Editing an antibody Fv against a bacterial carrier domain

The target was a bacterial carrier domain-containing protein, or possibly one domain of it. Its site combined short helical stretches with the loops beside them, offering both nonpolar side chains and exposed backbone.

Target sequence: MTQEEINQRLSQLFKTVFKQPDLEIAPEMTASDVEGWDSITHLDLITAVEGEFNIEINGFDVMGLQNVGDLEKLVARKLEE

Starting antibody Fv: VH: QVQLVQSGAEVKKPGSSVKVSCKASGGLFATDIFSWVRQAPGQGLEWMGWILLFDGDTNYAQKFQGRVIITADESSNTAYMELNSLKSEDTAVYYCAKSTLIFDPDSIYLEADGFDIWGQGTMVTVSS VL: DIVLTQTPLSLPVSLGDQASISCRSSQSVLNINGNNMLHWYLQKPGQSPKLLIYKASNRFSGVPDRFSGSGSGTDFTLKISRVEAEDLGVYFCSQTLQFSPITFGAGTKLELK

Co-folded model of the target and the binder:
């Protein structure tokens, strides 16, 4: 799966999870850039990402993320495993 | 306030297994983590692993990988730690401890807070 | 693994003394949010550990103000301004910056002279 495909699928997940059809993601984005992004919805997002890409994301992986770009990199890494 | 109550002391033979329970009273949240920490007699504290309640994901210290199984039953608010292939050096007090994932909106970084609630401990003695 | 080195390992005191315990980390425990993920616990004889200080300097609920934590990065200190009998026991530092594994210092035993 190309990095462009990962970005497009992840972008669609963000719009769905946060119910914001006009939301566009960027690598530097954090939770303060997205209305309704809190600890609970973050965990919901991670679960949605696991389902979308058919990957497993463990607690250590989740706790290492700093921004959306890190989440993209995590997805790419998990797909290559 | 949450309290953690553990199952009673156990005496085991080498090669057997033990399963210790840890029941939480009070409110638990999806962001809560149960850890298991042991202390051999006269020794320090050794983290064994944890379980994150929101999806049941576990993470184990490498030393225990393959011998420890940590589970949780959300319907009974109980976490479990099973340690297999027991040896005399596994003689210790086993603690469950609770921590919480804390979210800072200026990132998506989740930090694990310190262990704010500890169970009373379960003595497991392994002797022939 | 992050190694935590506590000094001293034994600290004999008289009641009313000031006590100071050091915890040195093999690498920084400062996270990207500016929090030092270093915590202090007291284990009294025959009891489970109890949280005293979280994130280097924050007193946990119910902890007397004679306990204070300080430091950043790799060097941390727990101070007791006036030791009372109930303060005797073993003090542990612990880090939660890394959780494979979470690690503890070896402990400092605070005991009467």
């Amino acid at each position: 799966m190309t990095q462009e495909e990962i970005n497009q699928r992840l972008s669609q997940l963000f719009k769905t999870v946060f119910k914001q059809p006009d939301l566009e993601i960027a690598p530097e984005m954090t939770a303060s850039d997205v209305e309704g992004w809190d600890s609970i919805t973050h965990l919901d997002l991670i679960t949605a990402v696991e389902g979308e890409f058919n990957i497993e994301i463990n607690g250590f992986d989740v706790m290492g993320l700093q921004n959306v770009g890190d989440l993209e990199k995590l997805v790419a890494r998990k797909l290559e495993e | 306030q949450v309290q953690l109550v553990q199952s009673g002391a156990e005496v085991k033979k080498p090669g057997s297994s033990v399963k210790v329970s840890c029941k939480a009273s009070g409110g638990l949240f999806a962001t809560d983590i149960f850890s298991w920490v042991r202390q051999a007699p006269g020794q320090g504290l050794e983290w064994m692993g944890w379980i994150l309640l929101f999806d049941g994901d576990t993470n184990y210290a490498q030393k225990f990988q393959g011998r420890v199984i940590i589970t949780a039953d959300e319907s009974s608010n109980t976490a479990y730690m099973e340690l297999n292939s027991l040896k005399s050096e596994d003689t210790a007090v086993y603690y469950c401890a609770k921590s919480t994932l804390i979210f800072d909106p200026d990132s998506i970084y989740l930090e694990a807070d310190g262990f704010d609630i500890w169970g009373q401990g379960t003595m497991v003695t392994v002797s022939s | 693994d992050i190694v935590l080195t506590q000094t001293p390992l034994s600290l004999p005191v008289s009641l009313g003394d000031q006590a100071s315990i050091s915890c040195r980390s093999s690498q920084s425990v400062l996270n990207i949010n500016g929090n030092n993920m270093l915590h202090w616990y007291l284990q009294k004889p025959g009891q489970s550990p109890k949280l005293l200080i979280y994130k280097a300097s924050n007193r946990f609920s119910g902890v007397p103000d004679r306990f204070s934590g300080s430091g950043s990065g790799t060097d941390f200190t727990l101070k007791i301004s006036r030791v009372e009998a109930e303060d005797l026991g073993v003090y542990f530092c612990s880090q939660t910056l890394q959780f494979s594994p979470i690690t503890f210092g070896a402990g400092t035993k605070l005991e009467l002279k």

All structures and binding effects were computed, not measured. Numbering runs sequentially along each chain. Binder residues carry the label VH or VL, and unlabelled residues belong to the target.

At the start, CDR-H3 made most of the contacts. VH Phe103 and VH Ile108 both lay against target Trp37 and His42, while VH Leu110 met His42, Val62 and Met63. CDR-H2 reached Leu43, Asn58 and Met63, and the VL chain touched Phe60, Met63 and Gln66. This Fv served as the first working design.

In round 1, VH D57S/I108F/E111D made for a worse predicted binder. VH Ile108 had fitted among Trp37, His42 and the Leu65 to Asn67 loop, VH Asp57 had rested on Asn58, and VH Glu111 had only grazed Met63. The variant could not be placed reliably, so its contacts were unknown, although a phenyl ring may have been too bulky for the isoleucine's space. The edits were dropped.

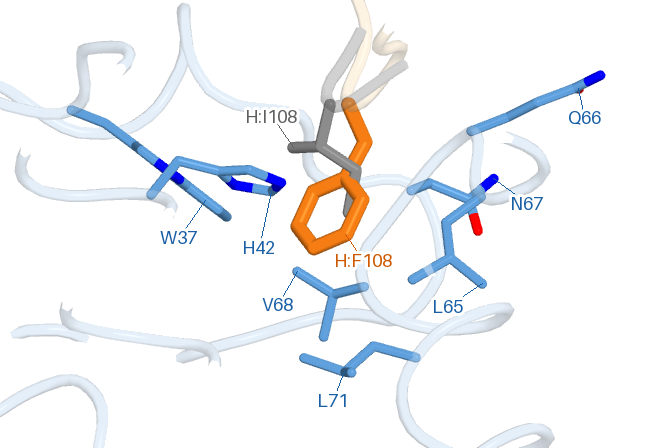
VH I108F is shown near target Trp37, His42 and Leu65, with the old side chain gray, the new one orange and target residues blue. These views use one predicted model apiece and draw its polar contacts as dashes; only those that persist from model to model count as bonds in the text.

After VH D57H/S107H in round 2, the Fv was predicted to bind more loosely. Imidazole rings replaced the carboxylate beside Asn58 and a small serine that had skimmed Thr30, Ala31 and Gln66. No dependable structure showed which change mattered, and neither was kept.

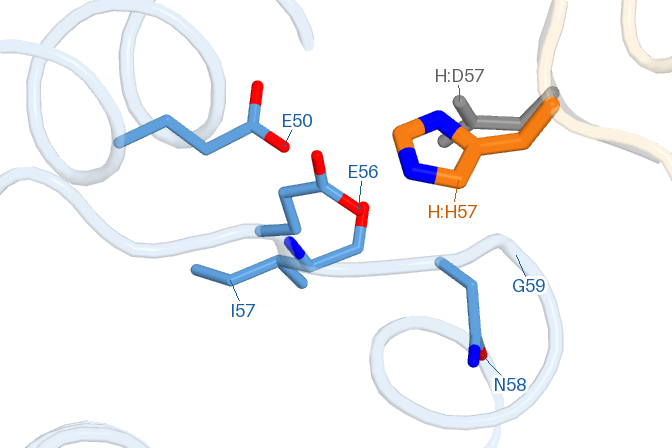
VH D57H is shown beside target Ile57, Asn58 and Gly59.

With VH D57F/I108V and VL I32L in round 3, the binder showed a computed loss in affinity. Valine shortened the side chain that had reached Trp37 and His42, phenylalanine removed the charge beside Asn58, and leucine reshaped the VL residue that had met Gln66. The new binding geometry was uncertain, and the working design stood.

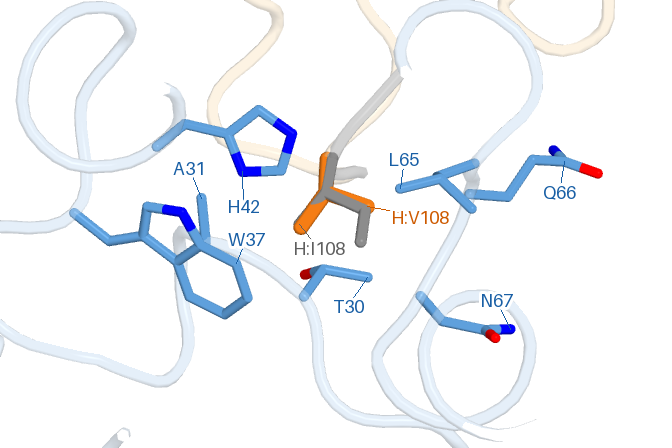
VH I108V is shown among target Trp37, His42 and Gln66.

Per the model, VH F103K/E111F in round 4 probably impaired recognition severely. VH Phe103 had covered Ala31, Trp37, Asp38, Ser39 and His42, whereas VH Glu111 was peripheral. The cost of partly burying a charged lysine was a plausible cause, but no reliable complex was available to support it. Both edits were discarded.

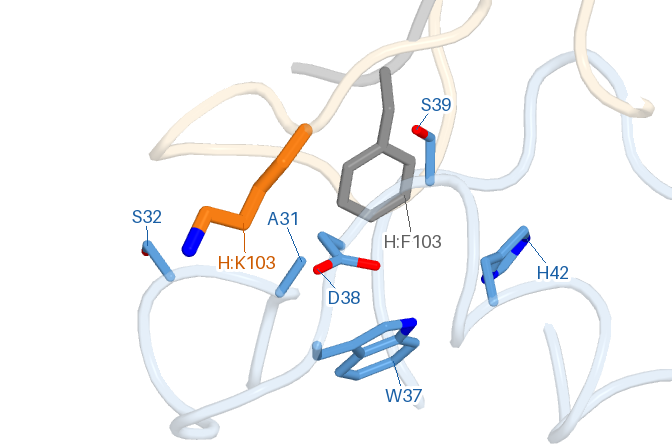
VH F103K is shown against target Trp37, Asp38 and His42.

Following VH F103D/I108L/L110P in round 5, predicted affinity fell sharply. All three original side chains had contacted His42. Aspartate would bring a negative charge near Asp38, and proline would constrain the loop and remove a backbone NH. Either could have hurt, but the variant's placement was unresolved, and it was set aside.

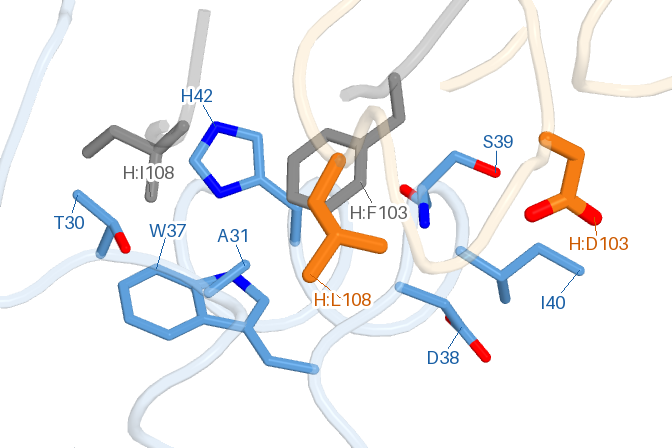
VH F103D/I108L is overlaid on the earlier design's pose, near target Trp37, Asp38 and His42.

In round 6, VH F103L/S107T made for a far better predicted binder. VH Leu103 kept the phenylalanine's neighbours and added a hydrogen bond from its backbone to Ser39. VH Thr107, replacing a loosely engaged serine, leaned on Gln66 and formed a main-chain hydrogen bond with Ala31. A smaller nonpolar residue and a beta-branched one may together have seated the loop more closely. The pair entered the working design.

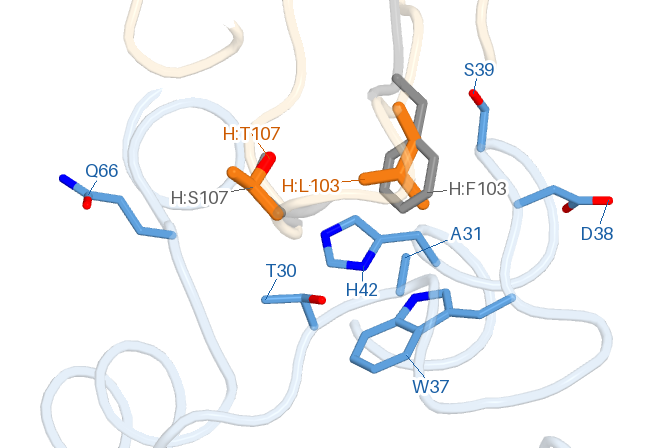
VH F103L/S107T is shown with target Ala31, Trp37, Ser39 and Gln66.

After VH D55F and VL Q98F in round 7, the Fv was expected to bind more tightly. VH Asp55 had hardly reached the target, but VH Phe55 lay across Leu43, Asn58, Gly59 and Val62, a partly nonpolar patch suited to a ring. VL Phe98 met Met63, where the glutamine had made no lasting contact. These gains apparently outweighed the loss of packing by VH Asn59 on Phe60 and by VH Leu101 and VH Leu110 on Met63. Both edits were carried forward.

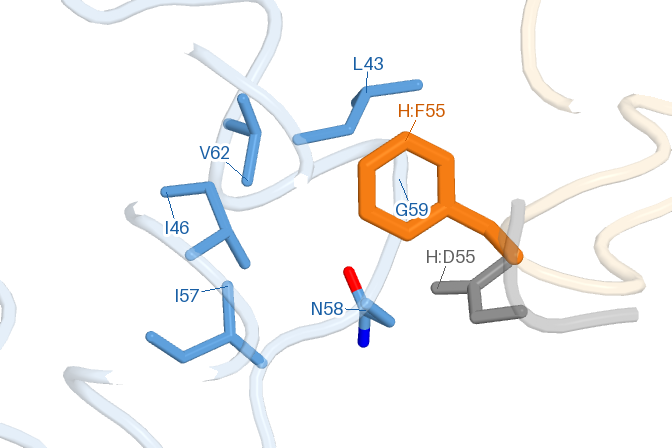
VH D55F is shown with target Leu43, Asn58, Gly59 and Val62.

With VH D104G/I108L in round 8, computed affinity was about level with the working design, which was retained. VH Gly104 brushed Ala31 as the aspartate had. VH Leu108 preserved the main-chain bond to Gln66 and all the packing except that on Ala31. VH Thr107 lost its bond to Ala31, while VH Asp106 gained one to Ser32. Leucine thus seemed tolerable here, pointing to the other edits as the likelier trouble in round 5.

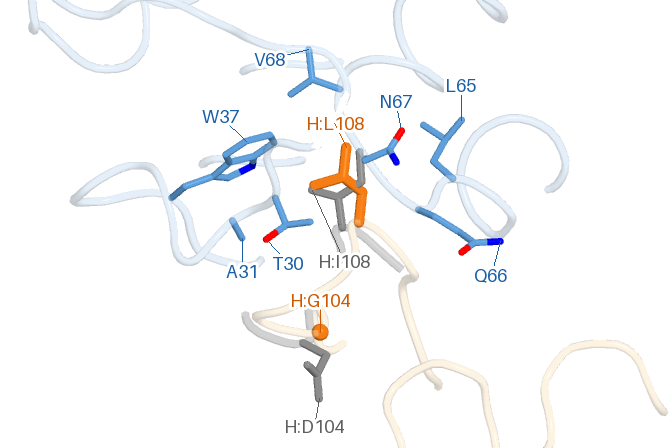
VH D104G/I108L is shown near target Ala31, Trp37 and Gln66.

According to the model, VH D57H/L101H in round 9 probably weakened recognition greatly. By then VH Asp57 was hydrogen bonded to the backbone of Gly59, while VH Leu101 only skirted Ser39. A carboxylate is a good acceptor for a backbone NH, so its removal was a reasonable suspect, though the variant yielded no trustworthy structure. The edits were rejected.

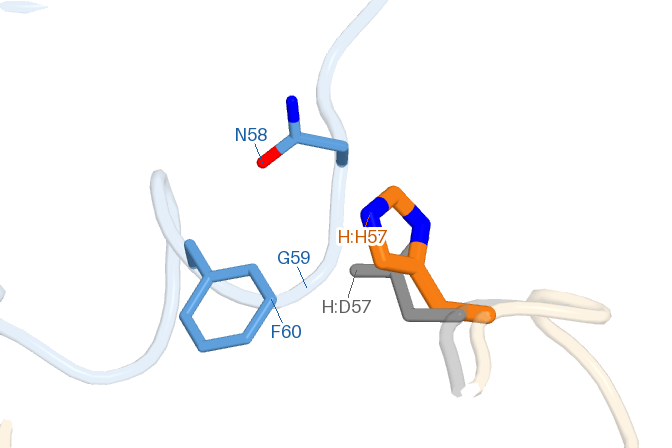
VH D57H is overlaid on the earlier design's pose, beside target Asn58, Gly59 and Phe60.

Following VH Y109R/A112I and VL M37F in round 10, predicted affinity increased. VH Arg109 kept the tyrosine's main-chain bond to Leu65 but rested on Gly64 instead of Met63. Elsewhere, VH Leu110 gained a main-chain bond to Met63 and VH Trp50 met Phe60, while VL Ile32 left Gln66. The other two edited positions made no stable target contact before or after, so any effect was presumably indirect, perhaps through loop shape. All three edits joined the working design.

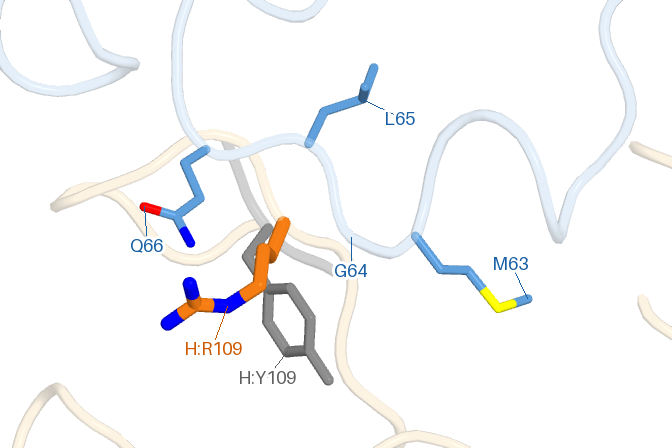
VH Y109R is shown along target Met63, Gly64 and Leu65.

In round 11, VH L53I/D57E made for an essentially unchanged predicted binder. VH position 53 stayed clear of the target. VH Asp57 had been bonding to the backbone of both Gly59 and Phe60, and glutamate kept the Gly59 bond and the packing on Phe60, suggesting that a longer acid could serve. New packing appeared on Ser39, Ile40 and Ile57, but the backbone bonds from VH Leu103 and VH Leu110 were lost. The edits were not adopted.

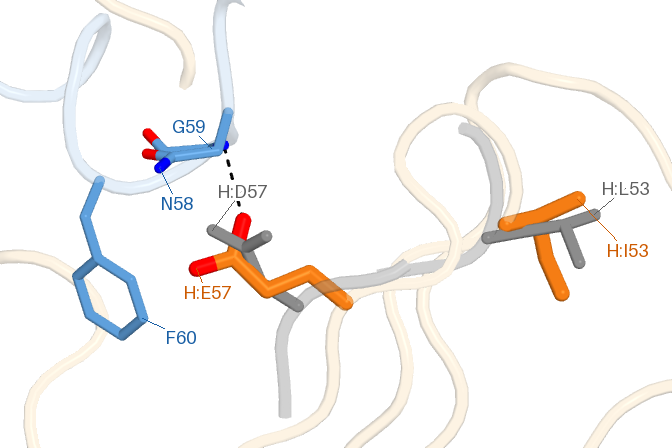
VH L53I/D57E is shown with target Asn58, Gly59 and Phe60.

After VH F55L/D106N in round 12, the Fv was expected to bind more loosely. VH Leu55 held only Asn58, giving up Leu43, Gly59 and Val62, and other residues lost packing on Phe60 and Gly64. VH Asn106 remained as marginal as the aspartate near Thr30 and Ser32. The likely explanation was that leucine could not span the patch covered by the ring. The working design stayed as it was.

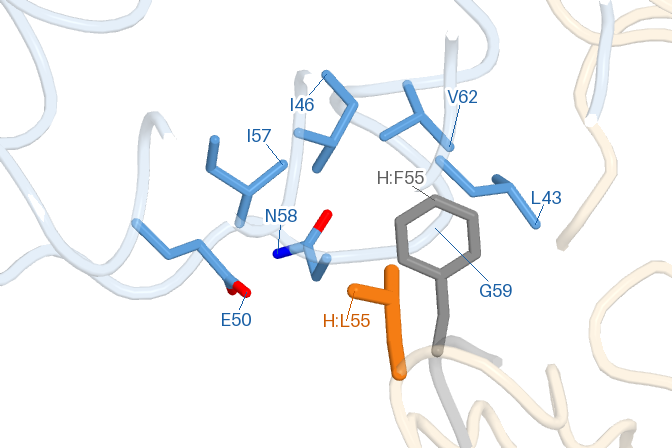
VH F55L is shown near target Leu43, Asn58 and Val62.

With VH F54L/P105Q in round 13, the binder showed a large loss in modelled affinity. VH Leu54 lost the phenylalanine's hold on Leu43, neighbouring VH Phe55 slipped off Asn58 and Val62, and VH Trp50 left Phe60. VH Gln105 still bonded to Ser32 and exchanged the proline's bond to Thr30 for one to the Trp37 backbone. Poorer aromatic packing and a less rigid CDR-H3 may both have contributed. Neither edit was kept.

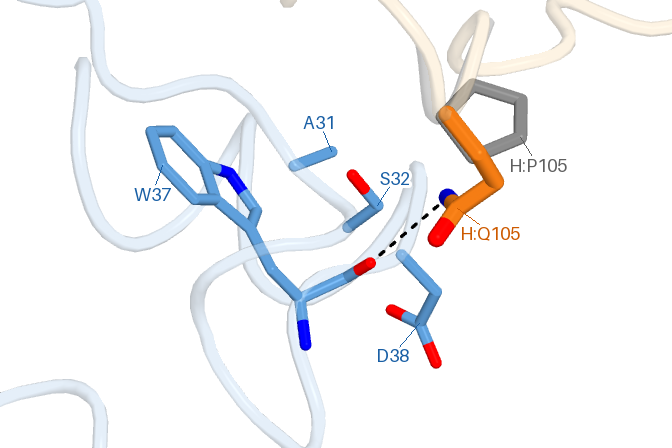
VH P105Q is shown beside target Ser32, Trp37 and Asp38.

Per the model, VH L103F/P105K in round 14 probably impaired recognition. The restored VH Phe103 had the same neighbours as leucine but lacked the bond to Ser39, mirroring round 6, and VH Thr31 also left Ser39. VH Lys105 kept backbone bonds to Thr30 and Ser32 and added contact with Ala31, so its contacts did not explain the decline, though losing proline's rigidity might have mattered. The pair was dropped.

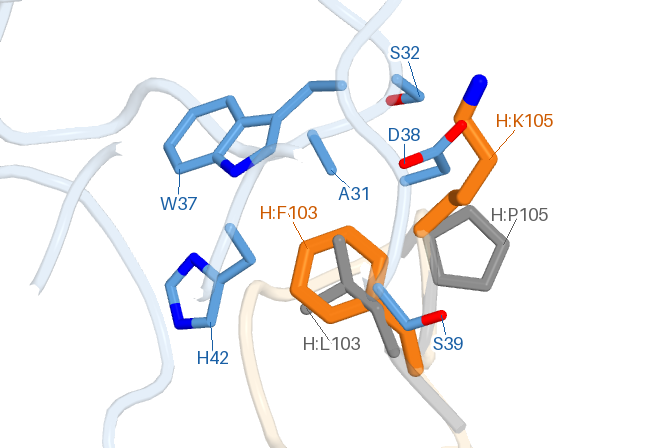
VH L103F/P105K is shown with target Ala31, Ser32, Trp37 and Ser39.

Following VH D106Y and VL F99I in round 15, predicted affinity was roughly maintained. VH Tyr106 settled against Ser32, which the aspartate had only grazed, and VL Ile99 met Met63 as the phenylalanine had. VH Trp50 lost contact with Phe60, perhaps offsetting any gain. The edits were not carried forward.

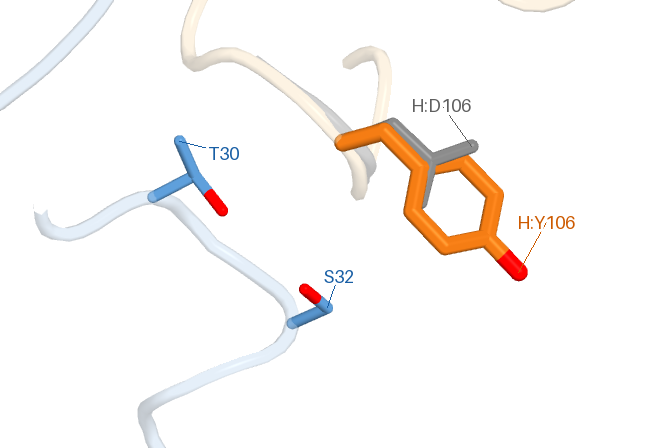
VH D106Y is shown near target Thr30 and Ser32.

The best design overall was therefore the one from round 10, predicted to bind far better than the starting Fv and with a confidently modelled interface. It carried VH D55F/F103L/S107T/Y109R/A112I and VL M37F/Q98F.

Final design: VH: QVQLVQSGAEVKKPGSSVKVSCKASGGLFATDIFSWVRQAPGQGLEWMGWILLFFGDTNYAQKFQGRVIITADESSNTAYMELNSLKSEDTAVYYCAKSTLILDPDTIRLEIDGFDIWGQGTMVTVSS VL: DIVLTQTPLSLPVSLGDQASISCRSSQSVLNINGNNFLHWYLQKPGQSPKLLIYKASNRFSGVPDRFSGSGSGTDFTLKISRVEAEDLGVYFCSQTLFFSPITFGAGTKLELK

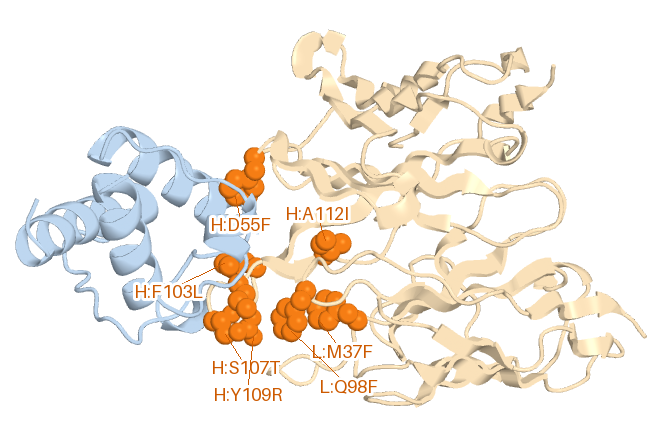
The whole final complex is shown with the target pale blue, the binder pale orange and the side chains that differ from the start as orange spheres.

For this target, the predictions favored a CDR-H3 that combined aliphatic packing with backbone hydrogen bonds. VH Leu103 and VH Ile108 covered Trp37 and His42, with leucine an apparent alternative at VH position 108, and VH Leu110 also met His42. The backbones of VH Pro105 and VH Thr107 held Thr30 to Ser32, while VH positions 108 to 110 paired with the main chain at Gln66, Leu65 and Met63. In CDR-H2, the predictions favored aromatic rings at VH positions 54 and 55 over the patch around Leu43, and an acid at VH position 57 facing the Gly59 backbone. A nonpolar residue at VL position 99 suited Met63, and peripheral VH positions 104 and 106 appeared permissive.

The predictions argued against a charge at VH position 103, against shrinking the CDR-H2 phenylalanines to leucine, and against losing the acid at VH position 57. Variants that removed proline from VH position 105 or introduced it at VH position 110 also fared poorly. Because every round combined edits, each of these preferences remained an inference from grouped changes.